Fitting a nanobody to a charged helical face of cingulin

A helix that mixes charged and greasy side chains poses an awkward chemical problem. Its charges give up water when a partner covers them and need compensation, while its hydrocarbon patches call for a close fit. The target here, a bacterial sequence annotated as cingulin, presented such a surface, and the binder was a nanobody. Every structure and every change in binding below was computed, not measured.

Target sequence: MADKNEEKRYKLWREIVKIDDKEESLQTLKRQYEQQVIHFHSEIQSIHHRMATLLALSPSSRQVIEQIESDNRTIQRQVNSYVEEELDELGKQTKKARRSFDEAREELISERNRLPWE

Starting nanobody: QVQLVESGGGLVRPGGSLRLSCAASGSISNINAMGWYRQAPGKQRELVARITRSGKTNYADSVKGRFTISRDNAKNAVYLQMNSLKPEDTAVYYCNARLLGISGDDYWGQGTQVTVSS

In silico complex, binder last:
């Protein structure tokens, strides 16, 4: 006849494995989002460079060119700030979630260890 | 769509060794963990060993110290080295892949028979 505590120990172990799965998923999703943010930043920097090249060839007045260059610098600064803030917030939220997983895992391990042997 | 192909099962004497292999193909970019389950006749399928994408491993108590799981991320393959085999290890061994996501969809191989007998 199966020991009821053996089944409960197995079930708790399976819950610990699920926490490990969630932690792995978090790491993967974090990496994917970071790459999307970095790619966005790279695309905006490419646009900035192409605009500067086009402005060097423009027949427009100096006053118009200078206004566009000023707007472009402002946009670049805003994008740099957005990227920095997004990556920082991702780091903070990931750290919070990881702590929550650690706490849940520790509770499950403690519960499993406290089960009587027969 | 993930397809899993197992190999390496067979008949071995107690104390012997076997190495199981499982290769994943198809839409494999979202596989976060792979592992092995086993099912003996008249028993429920049980988790034996698993390894996450980052390399974290989990082993059932009954196989710790005797079985070693490893993976080749480039090939999306997982291996189970089974040493010091016992008659109670006799079962059909199934490869499993767990995908990224909240629900974490699973894919299963067809199974490979491992028989440990004098």
């Amino acid at each position: 006849m199966a020991d009821k505590n053996e089944e409960k120990r197995y079930k708790l172990w399976r819950e610990i494995v699920k926490i490990d799965d969630k932690e792995e998923s978090l790491q993967t999703l974090k990496r994917q989002y970071e790459q999307q943010v970095i790619h966005f930043h790279s695309e905006i920097q490419s646009i900035h460079h192409r605009m500067a090249t086009l402005l060097a060839l423009s027949p427009s007045s100096r006053q118009v060119i200078e206004q566009i260059e000023s707007d472009n610098r402002t946009i670049q600064r805003q994008v740099n700030s957005y990227v920095e803030e997004e990556l920082d917030e991702l780091g903070k939220q990931t750290k919070k979630a990881r702590r929550s997983f650690d706490e849940a895992r520790e509770e499950l391990i403690s519960e499993r260890n406290r089960l009587p042997w027969e | 769509q993930v397809q899993l192909v197992e190999s390496g099962g067979g008949l071995v004497r107690p104390g012997g060794s076997l190495r199981l292999s499982c290769a994943a193909s198809g839409s494999i970019s979202n596989i976060n963990a792979m592992g092995w389950y086993r099912q003996a006749p008249g028993k429920q399928r049980e988790l034996v060993a698993r390894i996450t994408r980052s390399g974290k491993t989990n082993y059932a108590d009954s196989v710790k110290g005797r079985f070693t799981i490893s993976r080749d991320n480039a090939k999306n393959a997982v291996y189970l080295q089974m040493n010091s085999l016992k008659p109670e290890d006799t079962a059909v061994y199934y490869c499993n892949a767990r995908l990224l996501g909240i629900s974490g969809d699973d894919y299963w191989g067809q199974g490979t028979q491992v028989t440990v007998s004098s």

Residues are numbered sequentially along each chain, not by an antibody scheme. The site ran from target Y10, W13, R14 and V17, which met the nanobody framework, through the acidic D20, D21 and E24, which faced mainly CDR2, to S25, T28 and L29 beneath CDR3. Each mutant was compared with the parent, the best design up to that point. All swaps were in the nanobody.

With R50→V/S54→D in place, predicted binding fell sharply. In CDR2, R50 had lain against target V17 and formed a salt bridge with D21, while S54 had hydrogen-bonded to target E24. The mutant could not be placed reliably. Removing a positive charge and adding a negative one probably suited this acidic patch badly, although the two effects were not separated.

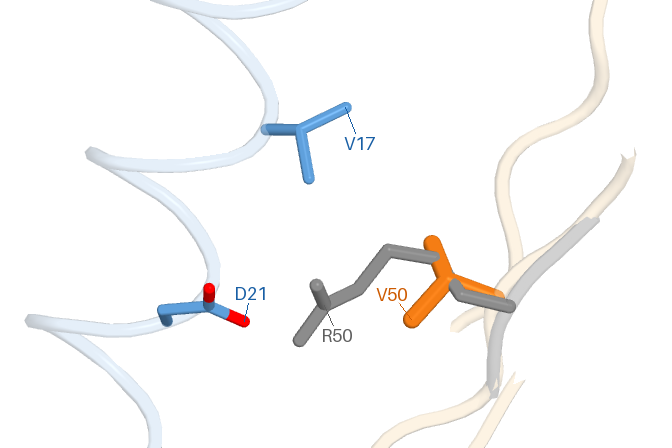
R50→V laid onto the parent's pose near target V17 and D21, with the old side chain gray, the new one orange and target residues blue. Here and below, any dashes link polar atoms that lie close in one sampled model; a bond that most other predictions lack is treated as absent in the text.

The verdict on Y59→H was improved predicted binding, and it became the parent. Either side chain at this CDR2 position only grazed target W13. Nearby, binder N58 gained contact with W13, but several polar links elsewhere disappeared, including the salt bridge from binder R98 to target D21. The contacts offered no clear reason for the gain.

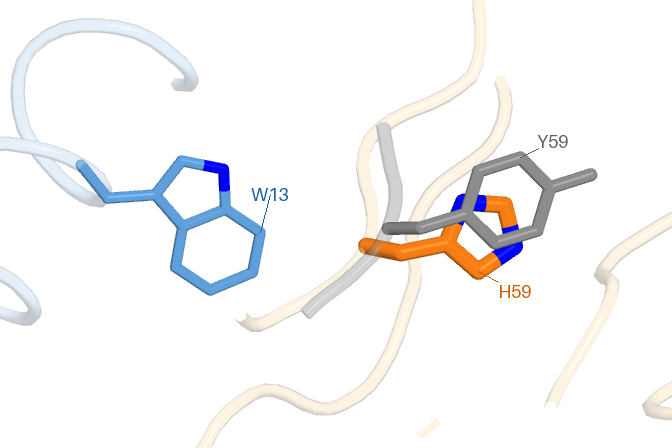
Y59→H beside target W13.

For N32→A/T52→K, the prediction was much weaker binding, with no dependable pose. N32 in CDR1 had hydrogen-bonded to target S25 and the backbone of D21, and T52 in CDR2 to target E24. Alanine could not make such bonds. Lysine had an attractive charge for this region but may have been too long for the threonine's place.

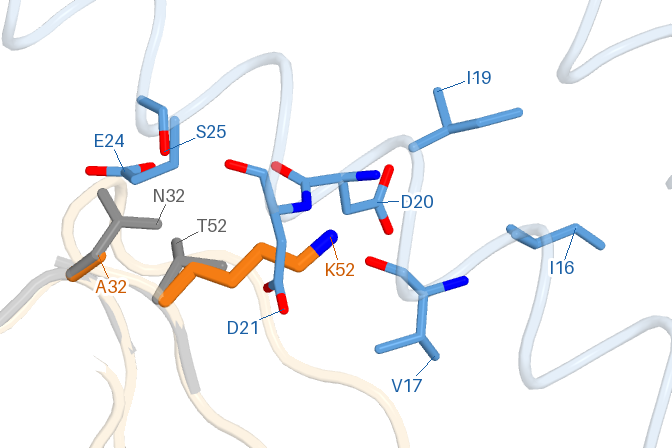
N32→A/T52→K laid onto the parent's pose near target D20, D21, E24 and S25.

Mutant N32→I/R53→N showed enhanced binding in the model and became the parent. I32 traded hydrogen bonds for close contact with target D21, E24 and S25, while position 53 stayed against E24. Binder N30 gained a hydrogen bond to target Q32, and the R98 salt bridge returned. Even polar residues carry hydrocarbon that isoleucine can cover, which may have helped, but neither swap was tested alone.

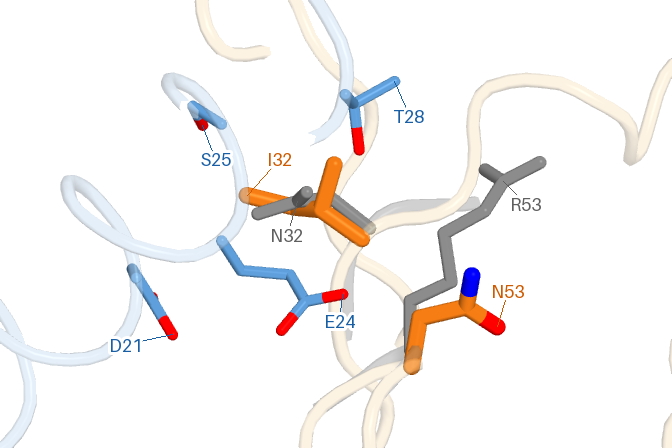
N32→I/R53→N with target D21, E24, S25 and T28.

The swap I28→T left the predicted interaction undisturbed and was not kept. Neither side chain at this CDR1 position made a lasting contact with the target.

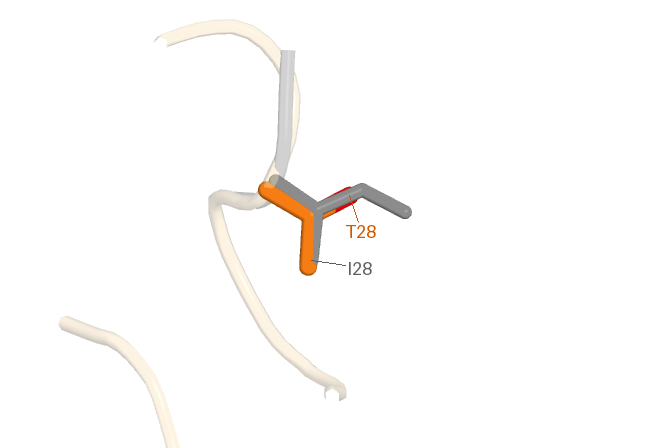
I28→T, with no target residue close enough to draw.

With K56→F/R98→V in place, predicted binding dropped steeply, and no trustworthy pose emerged. K56 in CDR2 had formed a salt bridge with target D20, despite lying near the positive target R105, and R98 in CDR3 had formed one with D21. Uncharged, hydrophobic side chains could replace neither link, but which swap mattered more was unclear.

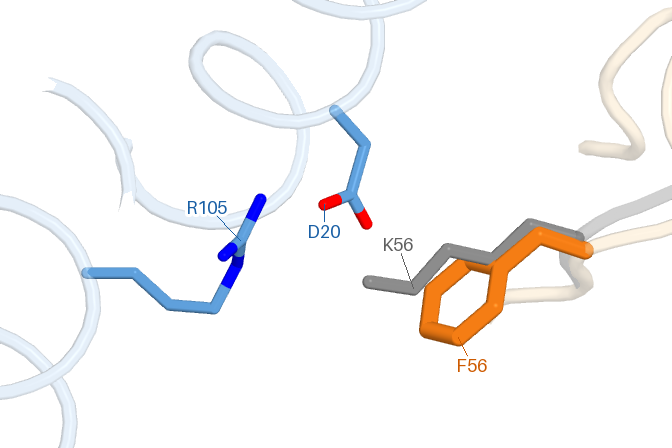
K56→F laid onto the parent's pose near target D20 and R105.

The verdict on I28→T/R98→G was better predicted binding, and both swaps passed into the new parent. Since I28→T alone had been neutral, R98→G was the likely cause. Glycine gave up the salt bridge to target D21, yet binder R50 now rested against D21 as well as pairing with its charge, and framework Y37 engaged target R14. One arginine at D21 was apparently enough, and removing the other may have let the surfaces settle. This also cast suspicion on K56→F in the preceding mutant, although valine and glycine need not behave alike.

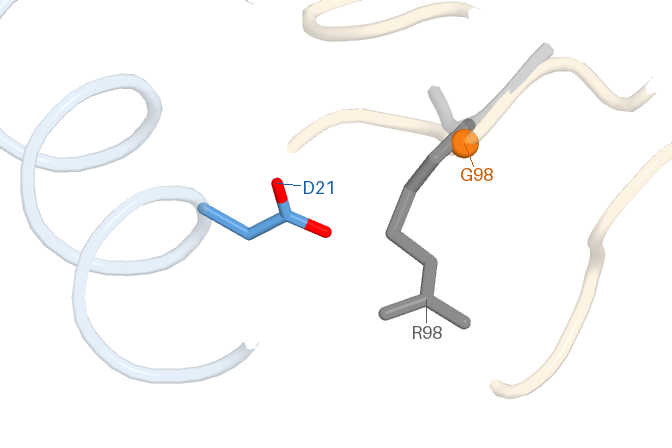
R98→G near target D21.

The model called R50→V/N58→R a large loss of binding. R50 had held target V17 and D21, and its CDR2 neighbor N58 had touched W13 and V17 and hydrogen-bonded to D20. The nanobody adopted a different pose, with V50 against target Y10 and W13, and R58 against W13. Both mutants carrying V50 had now fared badly, suggesting that R50 helped fix the nanobody's position along the helix.

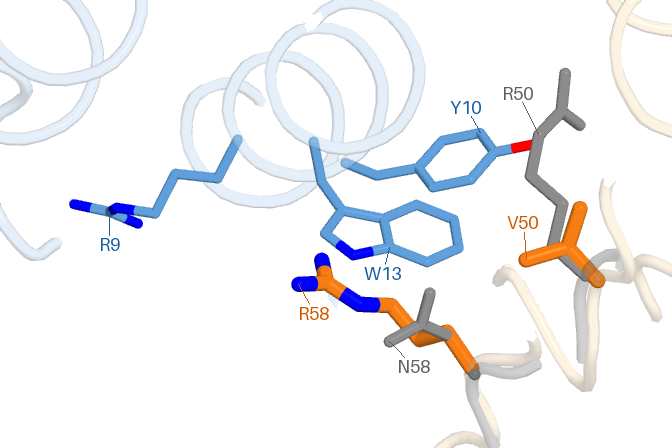
R50→V/N58→R near target R9, Y10 and W13, with the old binder laid onto the new pose.

Mutant N53→R/L100→A preserved predicted binding, and the parent stayed. R53 still lay against target E24, though close to the like charge of target R31. In CDR3, A100 touched target S25, T28 and L29 just as leucine had, so the full length of leucine seemed unnecessary.

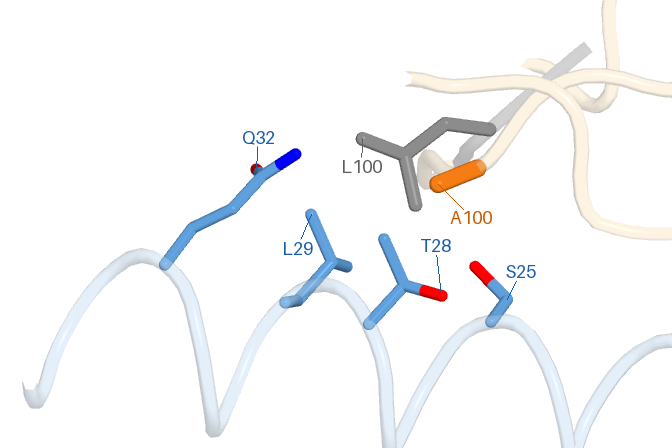
L100→A with target S25, T28, L29 and Q32.

The swap T52→D badly undermined the predicted interaction, leaving no reliable pose. The threonine had nestled against target E24 and hydrogen-bonded to it. Aspartate would put a negative charge beside that carboxylate, with target D20 and D21 nearby, so repulsion was a plausible cause.

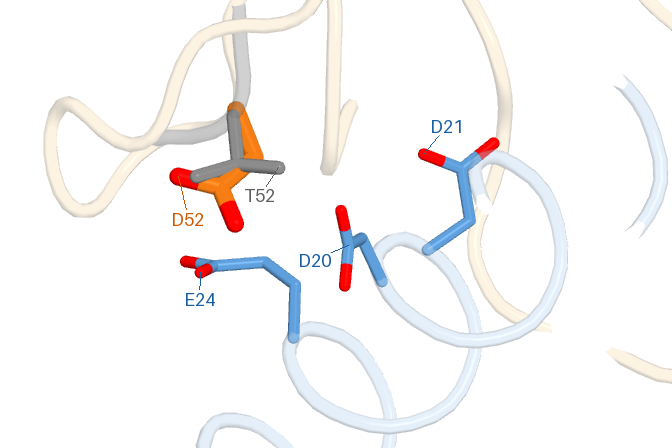
T52→D laid onto the parent's pose near target D20, D21 and E24.

With L100→K in place, predicted binding fell a long way. Lysine still reached target T28 and L29 but lost S25, the pose shifted, and binder Y37 no longer rested against target R14. A spot that had accepted both leucine and alanine apparently could not accommodate a long, charged side chain.

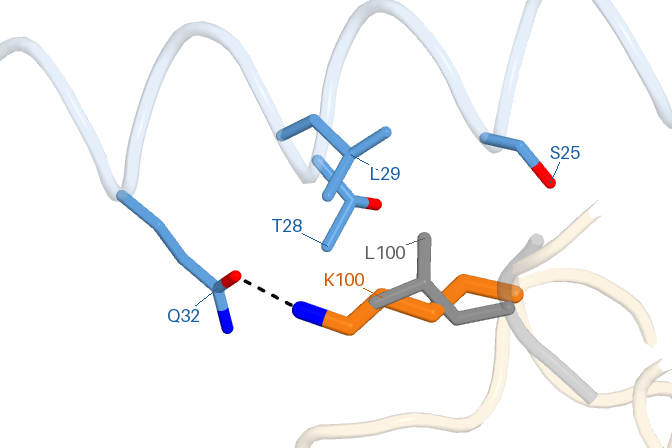
L100→K with target S25, T28, L29 and Q32.

The verdict on I32→F/K56→R was greatly reduced predicted binding. F32 touched target D21 and E24 as isoleucine had, and R56 kept the salt bridge to D20 while adding one to E24. These contacts did not explain the loss. Either bulkier side chain might have fitted poorly, and an extra salt bridge was no guarantee of improvement.

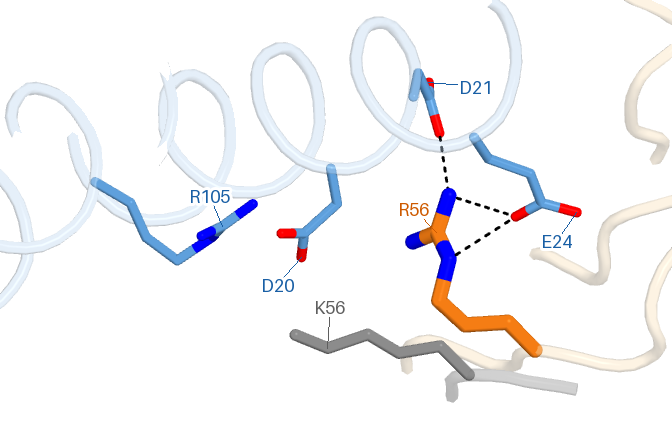
K56→R with target D20, D21, E24 and R105.

For T52→N/N58→Y, the prediction was weaker binding. N52 stayed against target E24 but lost the hydrogen bond. Y58 kept the asparagine's contacts and lay more closely against target D20, yet binder R50 lost its snug fit with V17 and D21. The missing bond, crowding by the ring, or both could have been responsible.

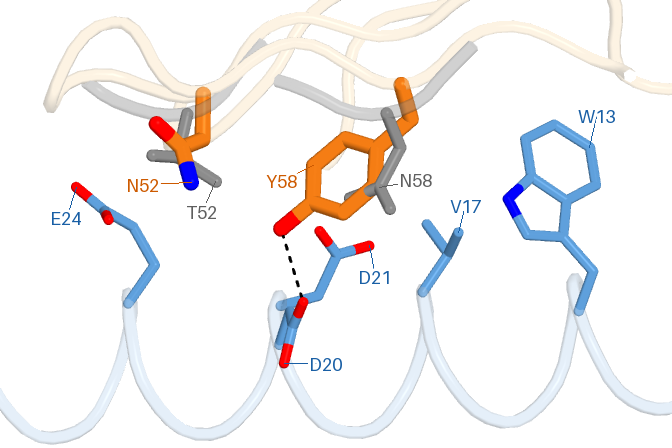
T52→N/N58→Y with target W13, V17, D20, D21 and E24.

Mutant N30→R left modelled binding about the same and was not kept. N30 in CDR1 had only brushed target Q32, and arginine found no steady partner, as might be expected at the rim of an interface.

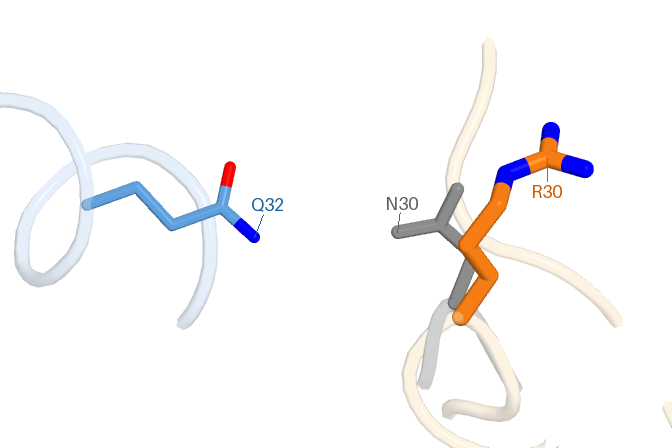
N30→R near target Q32.

The pair T52→H/N58→M severely undermined the predicted interaction. H52 touched target D20 and E24, but its hydrogen bond went to D21 instead of E24. M58 kept target W13 while losing V17 and the bond to D20. Framework L47 also lost its hold on target Y10, R14 and V17, suggesting that the disturbance had spread well beyond CDR2.

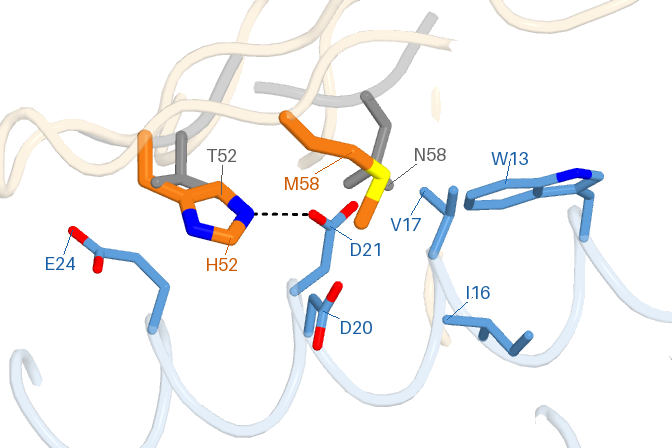
T52→H/N58→M with target W13, V17, D20, D21 and E24.

With N53→K/G101→P in place, predicted binding stayed level, and the parent was retained. K53 lay against target E24 without forming a salt bridge, and P101 in CDR3 skimmed target S25 as glycine had. Both positions seemed tolerant.

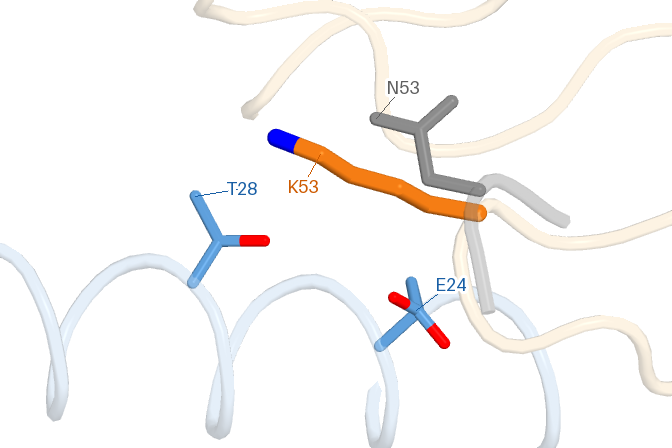
N53→K near target E24 and T28.

The best design therefore carried I28→T/N32→I/R53→N/Y59→H/R98→G. It was predicted to bind far better than the starting nanobody, with moderate confidence in the modelled interface.

Final nanobody: QVQLVESGGGLVRPGGSLRLSCAASGSTSNIIAMGWYRQAPGKQRELVARITNSGKTNHADSVKGRFTISRDNAKNAVYLQMNSLKPEDTAVYYCNAGLLGISGDDYWGQGTQVTVSS

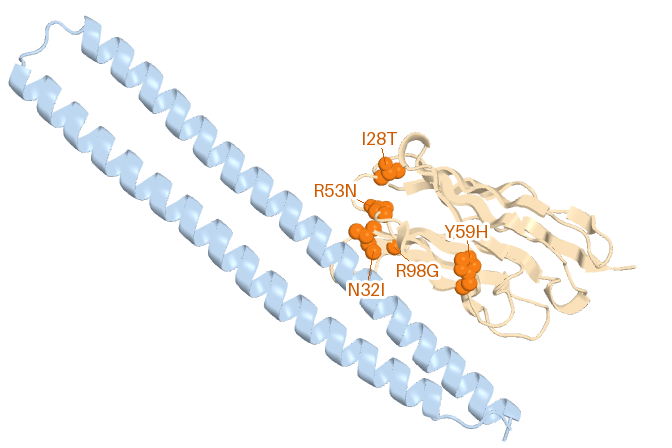
The final complex, with the target pale blue, the binder pale orange and side chains that differ from the start as orange spheres.

The predictions favored a binder that met the target's acidic patch with precisely placed partners: arginine at 50 for D21, lysine at 56 for D20, small hydroxyl side chains at 52 and 54 for E24, and asparagine at 58 for D20 and the neighboring W13 and V17. Of these, only position 52 was changed alone, but every mutant that altered any of them lost predicted binding. Framework Y37, E46, L47 and A60, never varied, covered the target from Y10 to V17, and binder D61 paired with target R112.

Elsewhere, the predictions favored isoleucine at binder position 32, histidine at 59, glycine at 98, and leucine or alanine at 100 against target S25, T28 and L29, while positions 28, 30, 53 and 101 allowed some freedom. They argued against negative charge facing the acidic patch, lysine at 100, larger side chains in the core of CDR2, and judging a design by its salt bridges alone.